Mutational analysis of a minibinder against a Nitrospira prodomain-containing protein

The target is the fervidolysin-like N-terminal prodomain domain-containing protein from Nitrospira sp.

Target sequence: MTTPHAFDPSKKSLPPRFAPNEVLVKFKDRVSPERIAAILKDNRTDVITELRRERLYHVRILDDRSVESAITRLISYREVEYAEPNYLYETQK

Starting minibinder sequence: QEYRTVHFETPPGYDKDVYVRFKDGKVYIEVYDKDGNYNEYIFDEYPESDDELIRLVDEILELEAQ

All structures and effects described here come from computational prediction rather than measurement.

(1) Judged against the starting design, p.Glu9Asp/p.Ser49Asp is predicted to improve binding. In the binder's first strand, Glu9 forms a salt bridge with target Arg17 and a backbone hydrogen bond with target Tyr89, but lies near target Glu90. The shorter Asp9 gives up both bonds and escapes the like charge, possibly a worthwhile trade. Binder loop residue 49 only grazes target Phe7 in either form. Neither mutation can be credited alone, and both enter the baseline, the best design so far.

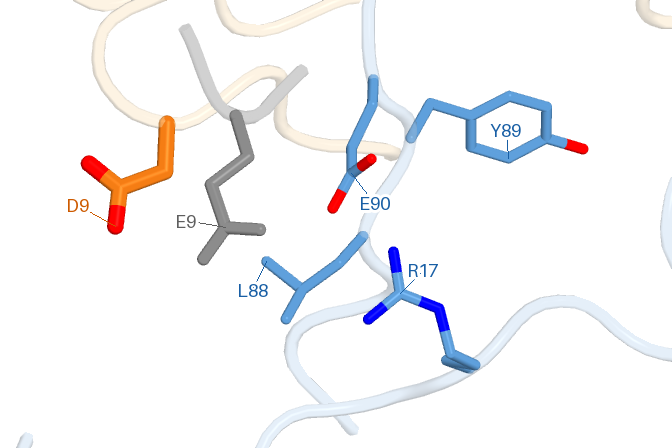
Close-up of p.Glu9Asp, with the old side chain gray, the new one orange and target Arg17, Leu88, Tyr89 and Glu90 blue. Each close-up shows one of several predicted models, with close polar atoms joined by dashes; the discussion ignores those that don't recur across predictions.

(2) For p.Tyr3Arg/p.Thr5Leu, the predicted outcome is a loss of affinity. Binder loop residue Tyr3 rests against target Pro9, Pro16 and Tyr87, while first-strand Thr5 touches target Leu24 and hydrogen-bonds to target Glu84. The variant cannot be placed reliably, perhaps because arginine lacks a ring to lay against the prolines and leucine lacks threonine's hydroxyl. The baseline stands.

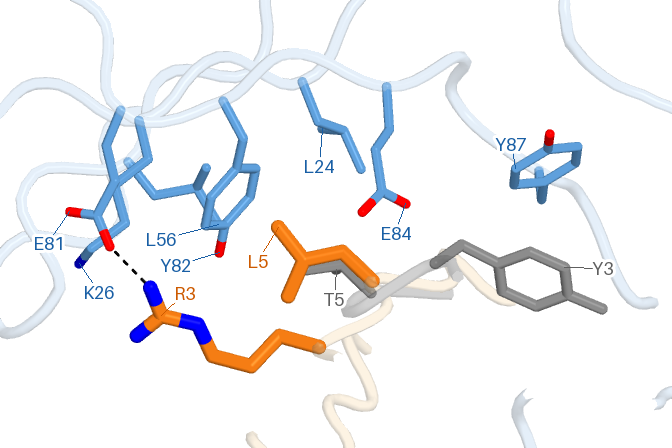
The p.Tyr3Arg/p.Thr5Leu sites with target residues including Leu24, Glu84 and Tyr87.

(3) The computed effect of p.Phe8Glu/p.Tyr46Leu/p.Asp58Leu on binding is detrimental. In the baseline, first-strand Phe8 lies along target Tyr89, Glu90 and Thr91, loop residue Tyr46 meets target Phe7, and helix residue Asp58 meets target Thr91. No dependable complex emerges for the variant, which is dropped. Replacing a ring with a carboxylate beside target Glu90 is one plausible cause.

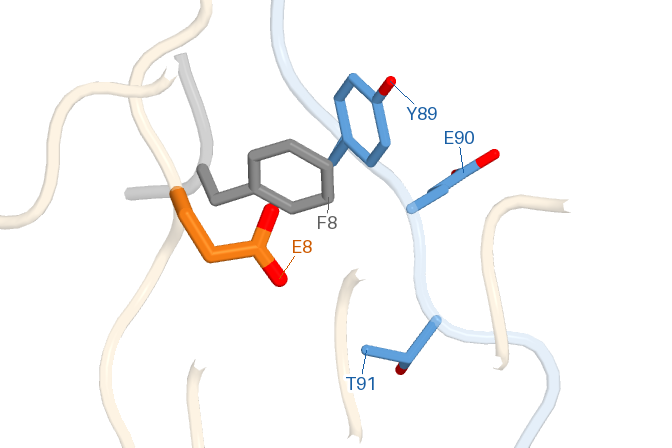
The p.Phe8Glu site with target Tyr89, Glu90 and Thr91.

(4) The p.Tyr46Phe/p.Leu53Gln variant is expected to bind the target worse. Binder Tyr46 and helix residue Leu53 both contact target Phe7 in the baseline, which is retained. With the variant's position uncertain, either the missing hydroxyl or a polar amide beside the target's nonpolar ring could be responsible.

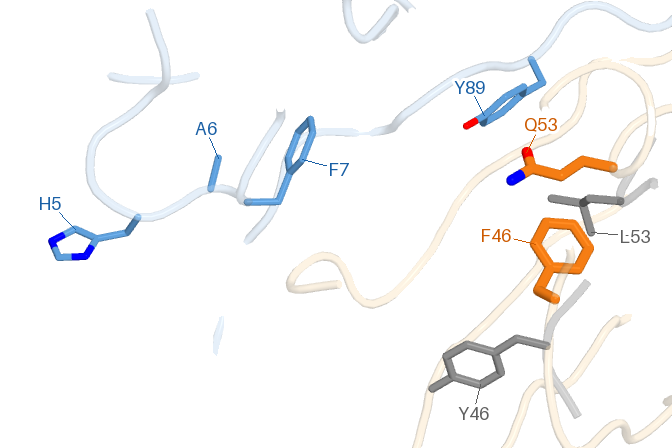
The p.Tyr46Phe/p.Leu53Gln sites with target His5, Ala6, Phe7 and Tyr89.

(5) Judged against the baseline, p.Asp49Asn confers essentially no change in predicted binding. Acid and amide alike only brush target Phe7, suggesting that charge at this loop position matters little here. The binder keeps Asp49.

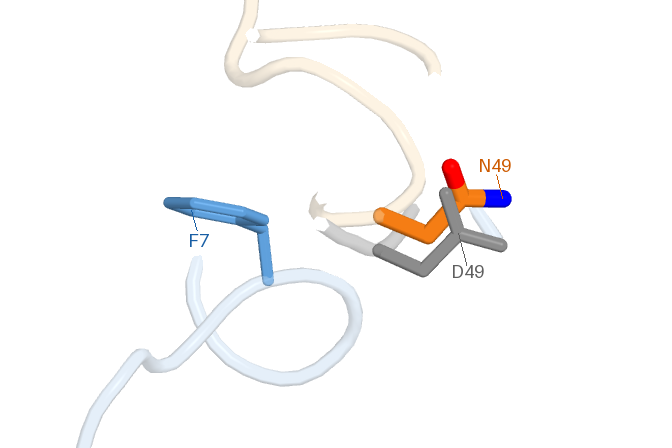
The p.Asp49Asn site with target Phe7.

(6) For p.Tyr3Trp/p.His7Ile, the predicted outcome is a large loss of affinity. Binder His7, in the first strand, pairs its backbone with target Tyr87 and Tyr89, lies against target Asn86 and Leu88, and hydrogen-bonds to that asparagine. Isoleucine has no polar side-chain group, and tryptophan may be too bulky for the proline-lined site of binder Tyr3. Both are inferences, since the variant has no reliable placement. It is discarded.

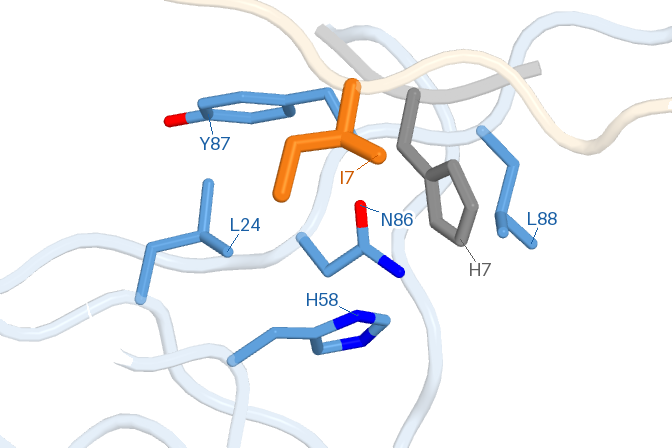
The p.His7Ile site with target residues including Asn86, Tyr87 and Leu88.

(7) The modelled effect of p.Gln1Glu/p.His7Leu/p.Tyr19Phe on binding is strongly detrimental. The binder's terminal Gln1 has no stable partner, whereas its second-strand Tyr19 touches target Leu51 and hydrogen-bonds to target Thr49 and His58. Phenylalanine lacks the necessary hydroxyl, and leucine cannot reproduce histidine's polar contact with target Asn86. These losses may explain why the complex becomes uncertain. The baseline is unchanged.

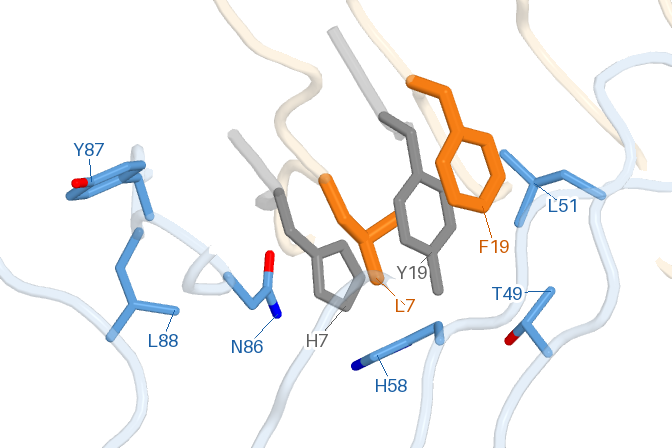
The p.His7Leu/p.Tyr19Phe sites with target residues including Thr49, Leu51, His58 and Asn86.

(8) The p.Phe22Tyr/p.Glu40Met/p.Tyr46Phe variant is predicted to bind far worse. Binder Phe22, in the second strand, and Tyr46 both touch target Phe7, while fourth-strand Glu40 forms a salt bridge with target Arg53. Neutral methionine cannot keep that bridge, and changing the ring hydroxyls may disturb the aromatic cluster. No trustworthy structure distinguishes these possibilities, and the mutations are dropped.

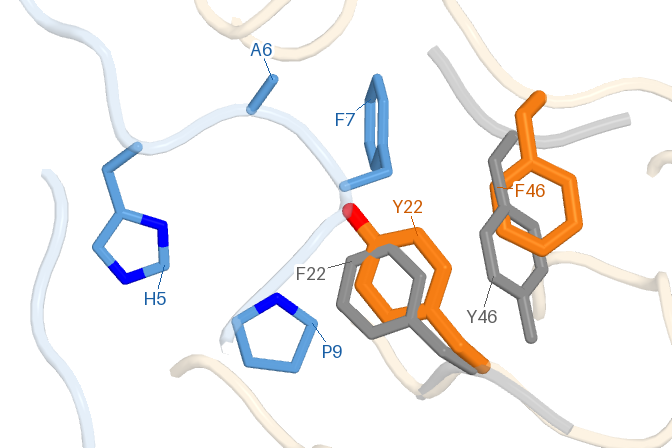
The p.Phe22Tyr/p.Tyr46Phe sites with target His5, Ala6, Phe7 and Pro9.

(9) Relative to the baseline, p.Asp58Glu confers improved predicted binding. This helix position keeps its contact with target Thr91 and gains a hydrogen bond to the backbone of target Gln92. The extra methylene probably brings the carboxylate within reach. Although binder Leu53 loses contact with target Phe7, Glu58 joins the baseline.

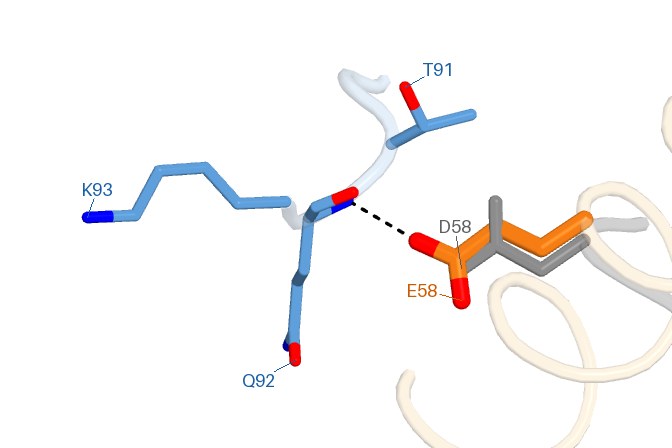
The p.Asp58Glu site with target Thr91, Gln92 and Lys93.

(10) For p.Val6Ile/p.Val27Leu, the computed outcome is a large loss of affinity. Binder Val6, in the first strand, rests on target Tyr89, while third-strand Val27 has no lasting target contact. Each side chain grows by only one carbon, yet the variant cannot be positioned with confidence. The contacts do not explain this, and the baseline stands.

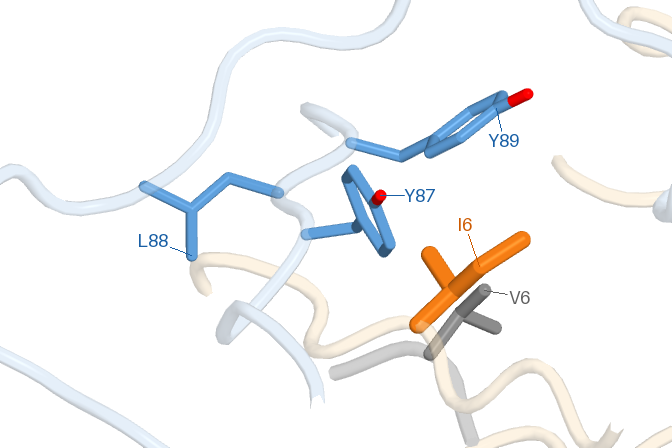
The p.Val6Ile site with target Tyr87, Leu88 and Tyr89.

(11) The predicted effect of p.Val6Ile/p.Val27Leu/p.Arg55Glu on binding is strongly detrimental. This adds to the previous pair a charge reversal at binder helix residue Arg55, which has no consistent target partner. The complex remains uncertain, so the reversal offers no evident rescue, and nothing is carried forward.

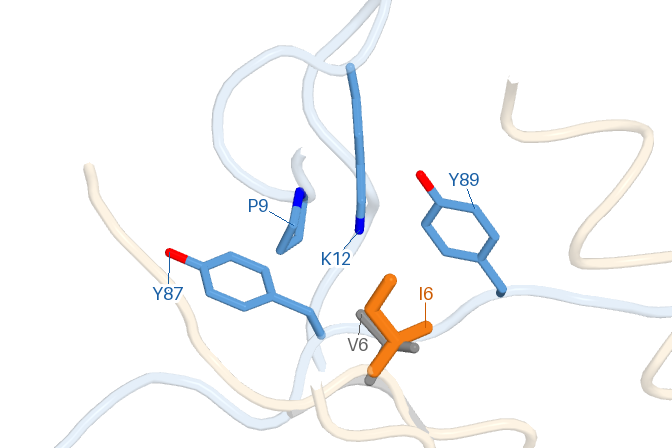
The p.Val6Ile site with target Pro9, Lys12, Tyr87 and Tyr89.

(12) The p.Val6Ile/p.Asp50Gly variant is expected to bind better. Binder Ile6 keeps valine's contact with target Tyr89 and also reaches target Phe7. In the binder helix, Asp50 hydrogen-bonds to target Ser13 and Tyr89, whereas Gly50 bonds only to the serine, through its backbone. Binder Leu53 now meets target Tyr89, and binder Gln1 hydrogen-bonds to target Tyr87. Removing the aspartate may make room for nonpolar packing around target Tyr89, although neither mutation is tested alone. Both enter the baseline.

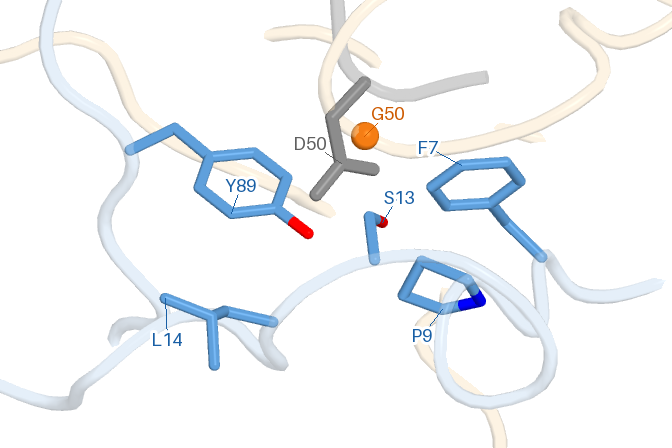
The p.Asp50Gly site with target residues including Phe7, Ser13 and Tyr89.

(13) Judged against the baseline, p.Phe8Met/p.Phe22Lys/p.Glu58Asn confers greatly diminished predicted binding. The binder loses the Phe8 ring along target Tyr89 to Thr91, trades the Phe22 ring beside target Ala6 and Phe7 for a charge, and shortens the side chain that reaches target Gln92. Any of these could account for the poorly defined complex, and none is kept.

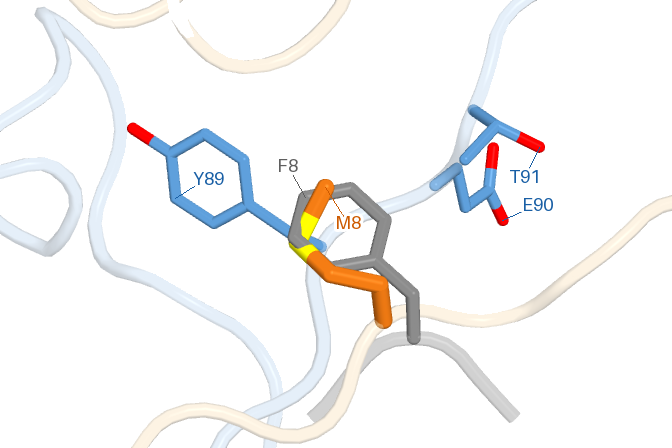
The p.Phe8Met site with target Tyr89, Glu90 and Thr91.

(14) For p.Glu58Arg, the predicted outcome is a large loss of affinity. Arginine still touches target Thr91 but hydrogen-bonds to its backbone instead of that of target Gln92. Binder Phe8 loses target Glu90, and binder Pro11 loses target Thr91. Binder Asp9 gains backbone pairing with target Tyr89 but approaches the like charge of target Glu90. The long, positive side chain apparently shifts this end of the interface unfavorably, so the binder keeps Glu58.

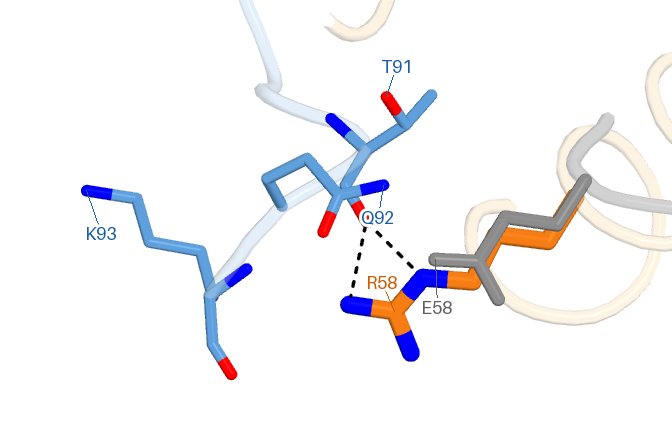
The p.Glu58Arg site with target Thr91, Gln92 and Lys93.

(15) The computed effect of p.Pro11Ser/p.Val27Leu/p.Leu63Glu on binding is favorable. Binder loop residue 11 gives up its contact with target Thr91, while strand position 27 and helix position 63 have no stable target contact before or after. Elsewhere, binder Ile6 gains target Tyr87, and binder Tyr46 settles against target His5 and hydrogen-bonds to its backbone. The benefit thus seems indirect and cannot be assigned to one mutation. All three are kept, so the binder's Ile6 and Leu27, unfavorable together in variants 10 and 11, are tolerated alongside Gly50, Ser11 and Glu63.

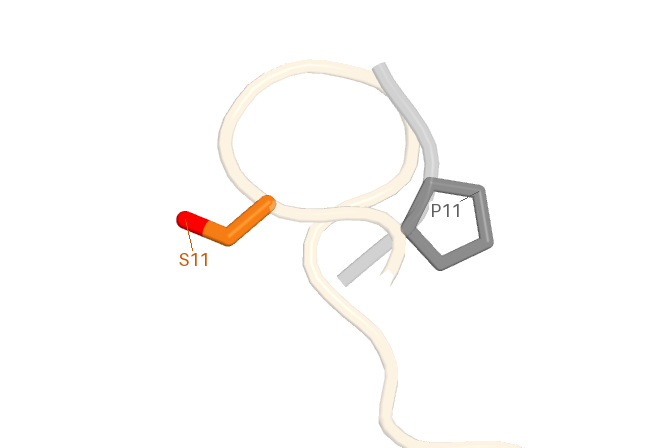
The p.Pro11Ser site, with the old binder laid onto the new pose and no target residue near enough to draw.

(16) The p.Thr5Glu/p.Tyr19Phe variant is predicted to bind far worse. Glutamate puts a negative charge where binder Thr5 hydrogen-bonds to target Glu84, and phenylalanine removes the hydroxyl serving target Thr49 and His58. Repulsion and lost hydrogen bonds are plausible causes, though the variant's placement is too uncertain to confirm either. The baseline stands.

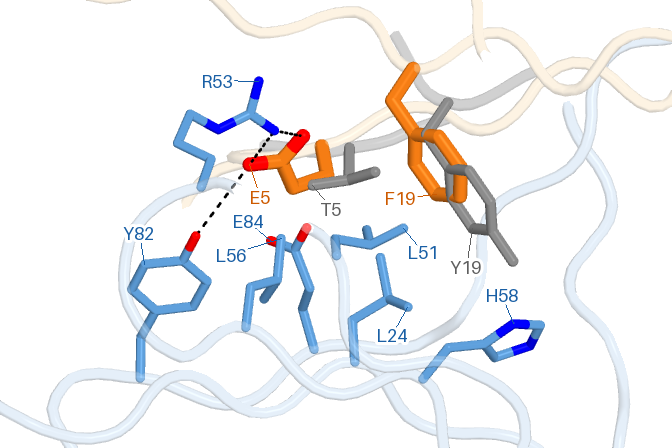
The p.Thr5Glu/p.Tyr19Phe sites with target residues including Leu24, Leu51, His58 and Glu84.

The best design overall is variant 15, which carries p.Val6Ile/p.Glu9Asp/p.Pro11Ser/p.Val27Leu/p.Ser49Asp/p.Asp50Gly/p.Asp58Glu/p.Leu63Glu. Its interface is modelled with confidence, and its predicted binding is far better than that of the starting design.

Final sequence: QEYRTIHFDTSPGYDKDVYVRFKDGKLYIEVYDKDGNYNEYIFDEYPEDGDELIRLVEEILEEEAQ

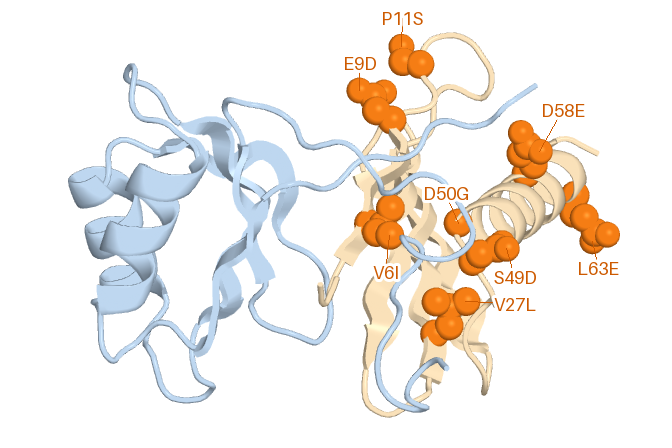
The whole final complex, with the target pale blue, the binder pale orange and side chains that differ from the start as orange spheres.

The predictions favor a binder whose first strand pairs with the backbone of target Tyr87 and Tyr89. Along and just before that strand, the binder offers Tyr3 to target Pro9 and Pro16, the Thr5 hydroxyl to target Glu84, nonpolar Ile6 and aromatic Phe8 to target Tyr89, and polar His7 to target Asn86. Binder Phe22, Tyr46 and Leu53 give target Phe7 a hydrophobic setting, and binder Tyr19 hydrogen-bonds to target Thr49 and His58. Charges are complementary, with binder Arg21 and Lys23 facing target Glu54 and binder Glu40 facing target Arg53. In the helix, glycine is favored at position 50 together with Ile6, and glutamate at 58 outperforms both aspartate and arginine.

The predictions argue against placing acids close to target Glu84 or Glu90, removing hydrogen-bonding groups at binder positions 5, 7, 19 and 46, and putting charged or strongly polar residues into the hydrophobic cluster around target Phe7. Apart from position 58, these preferences rest on modelled contacts and combined mutations, and they may shift with the surrounding sequence.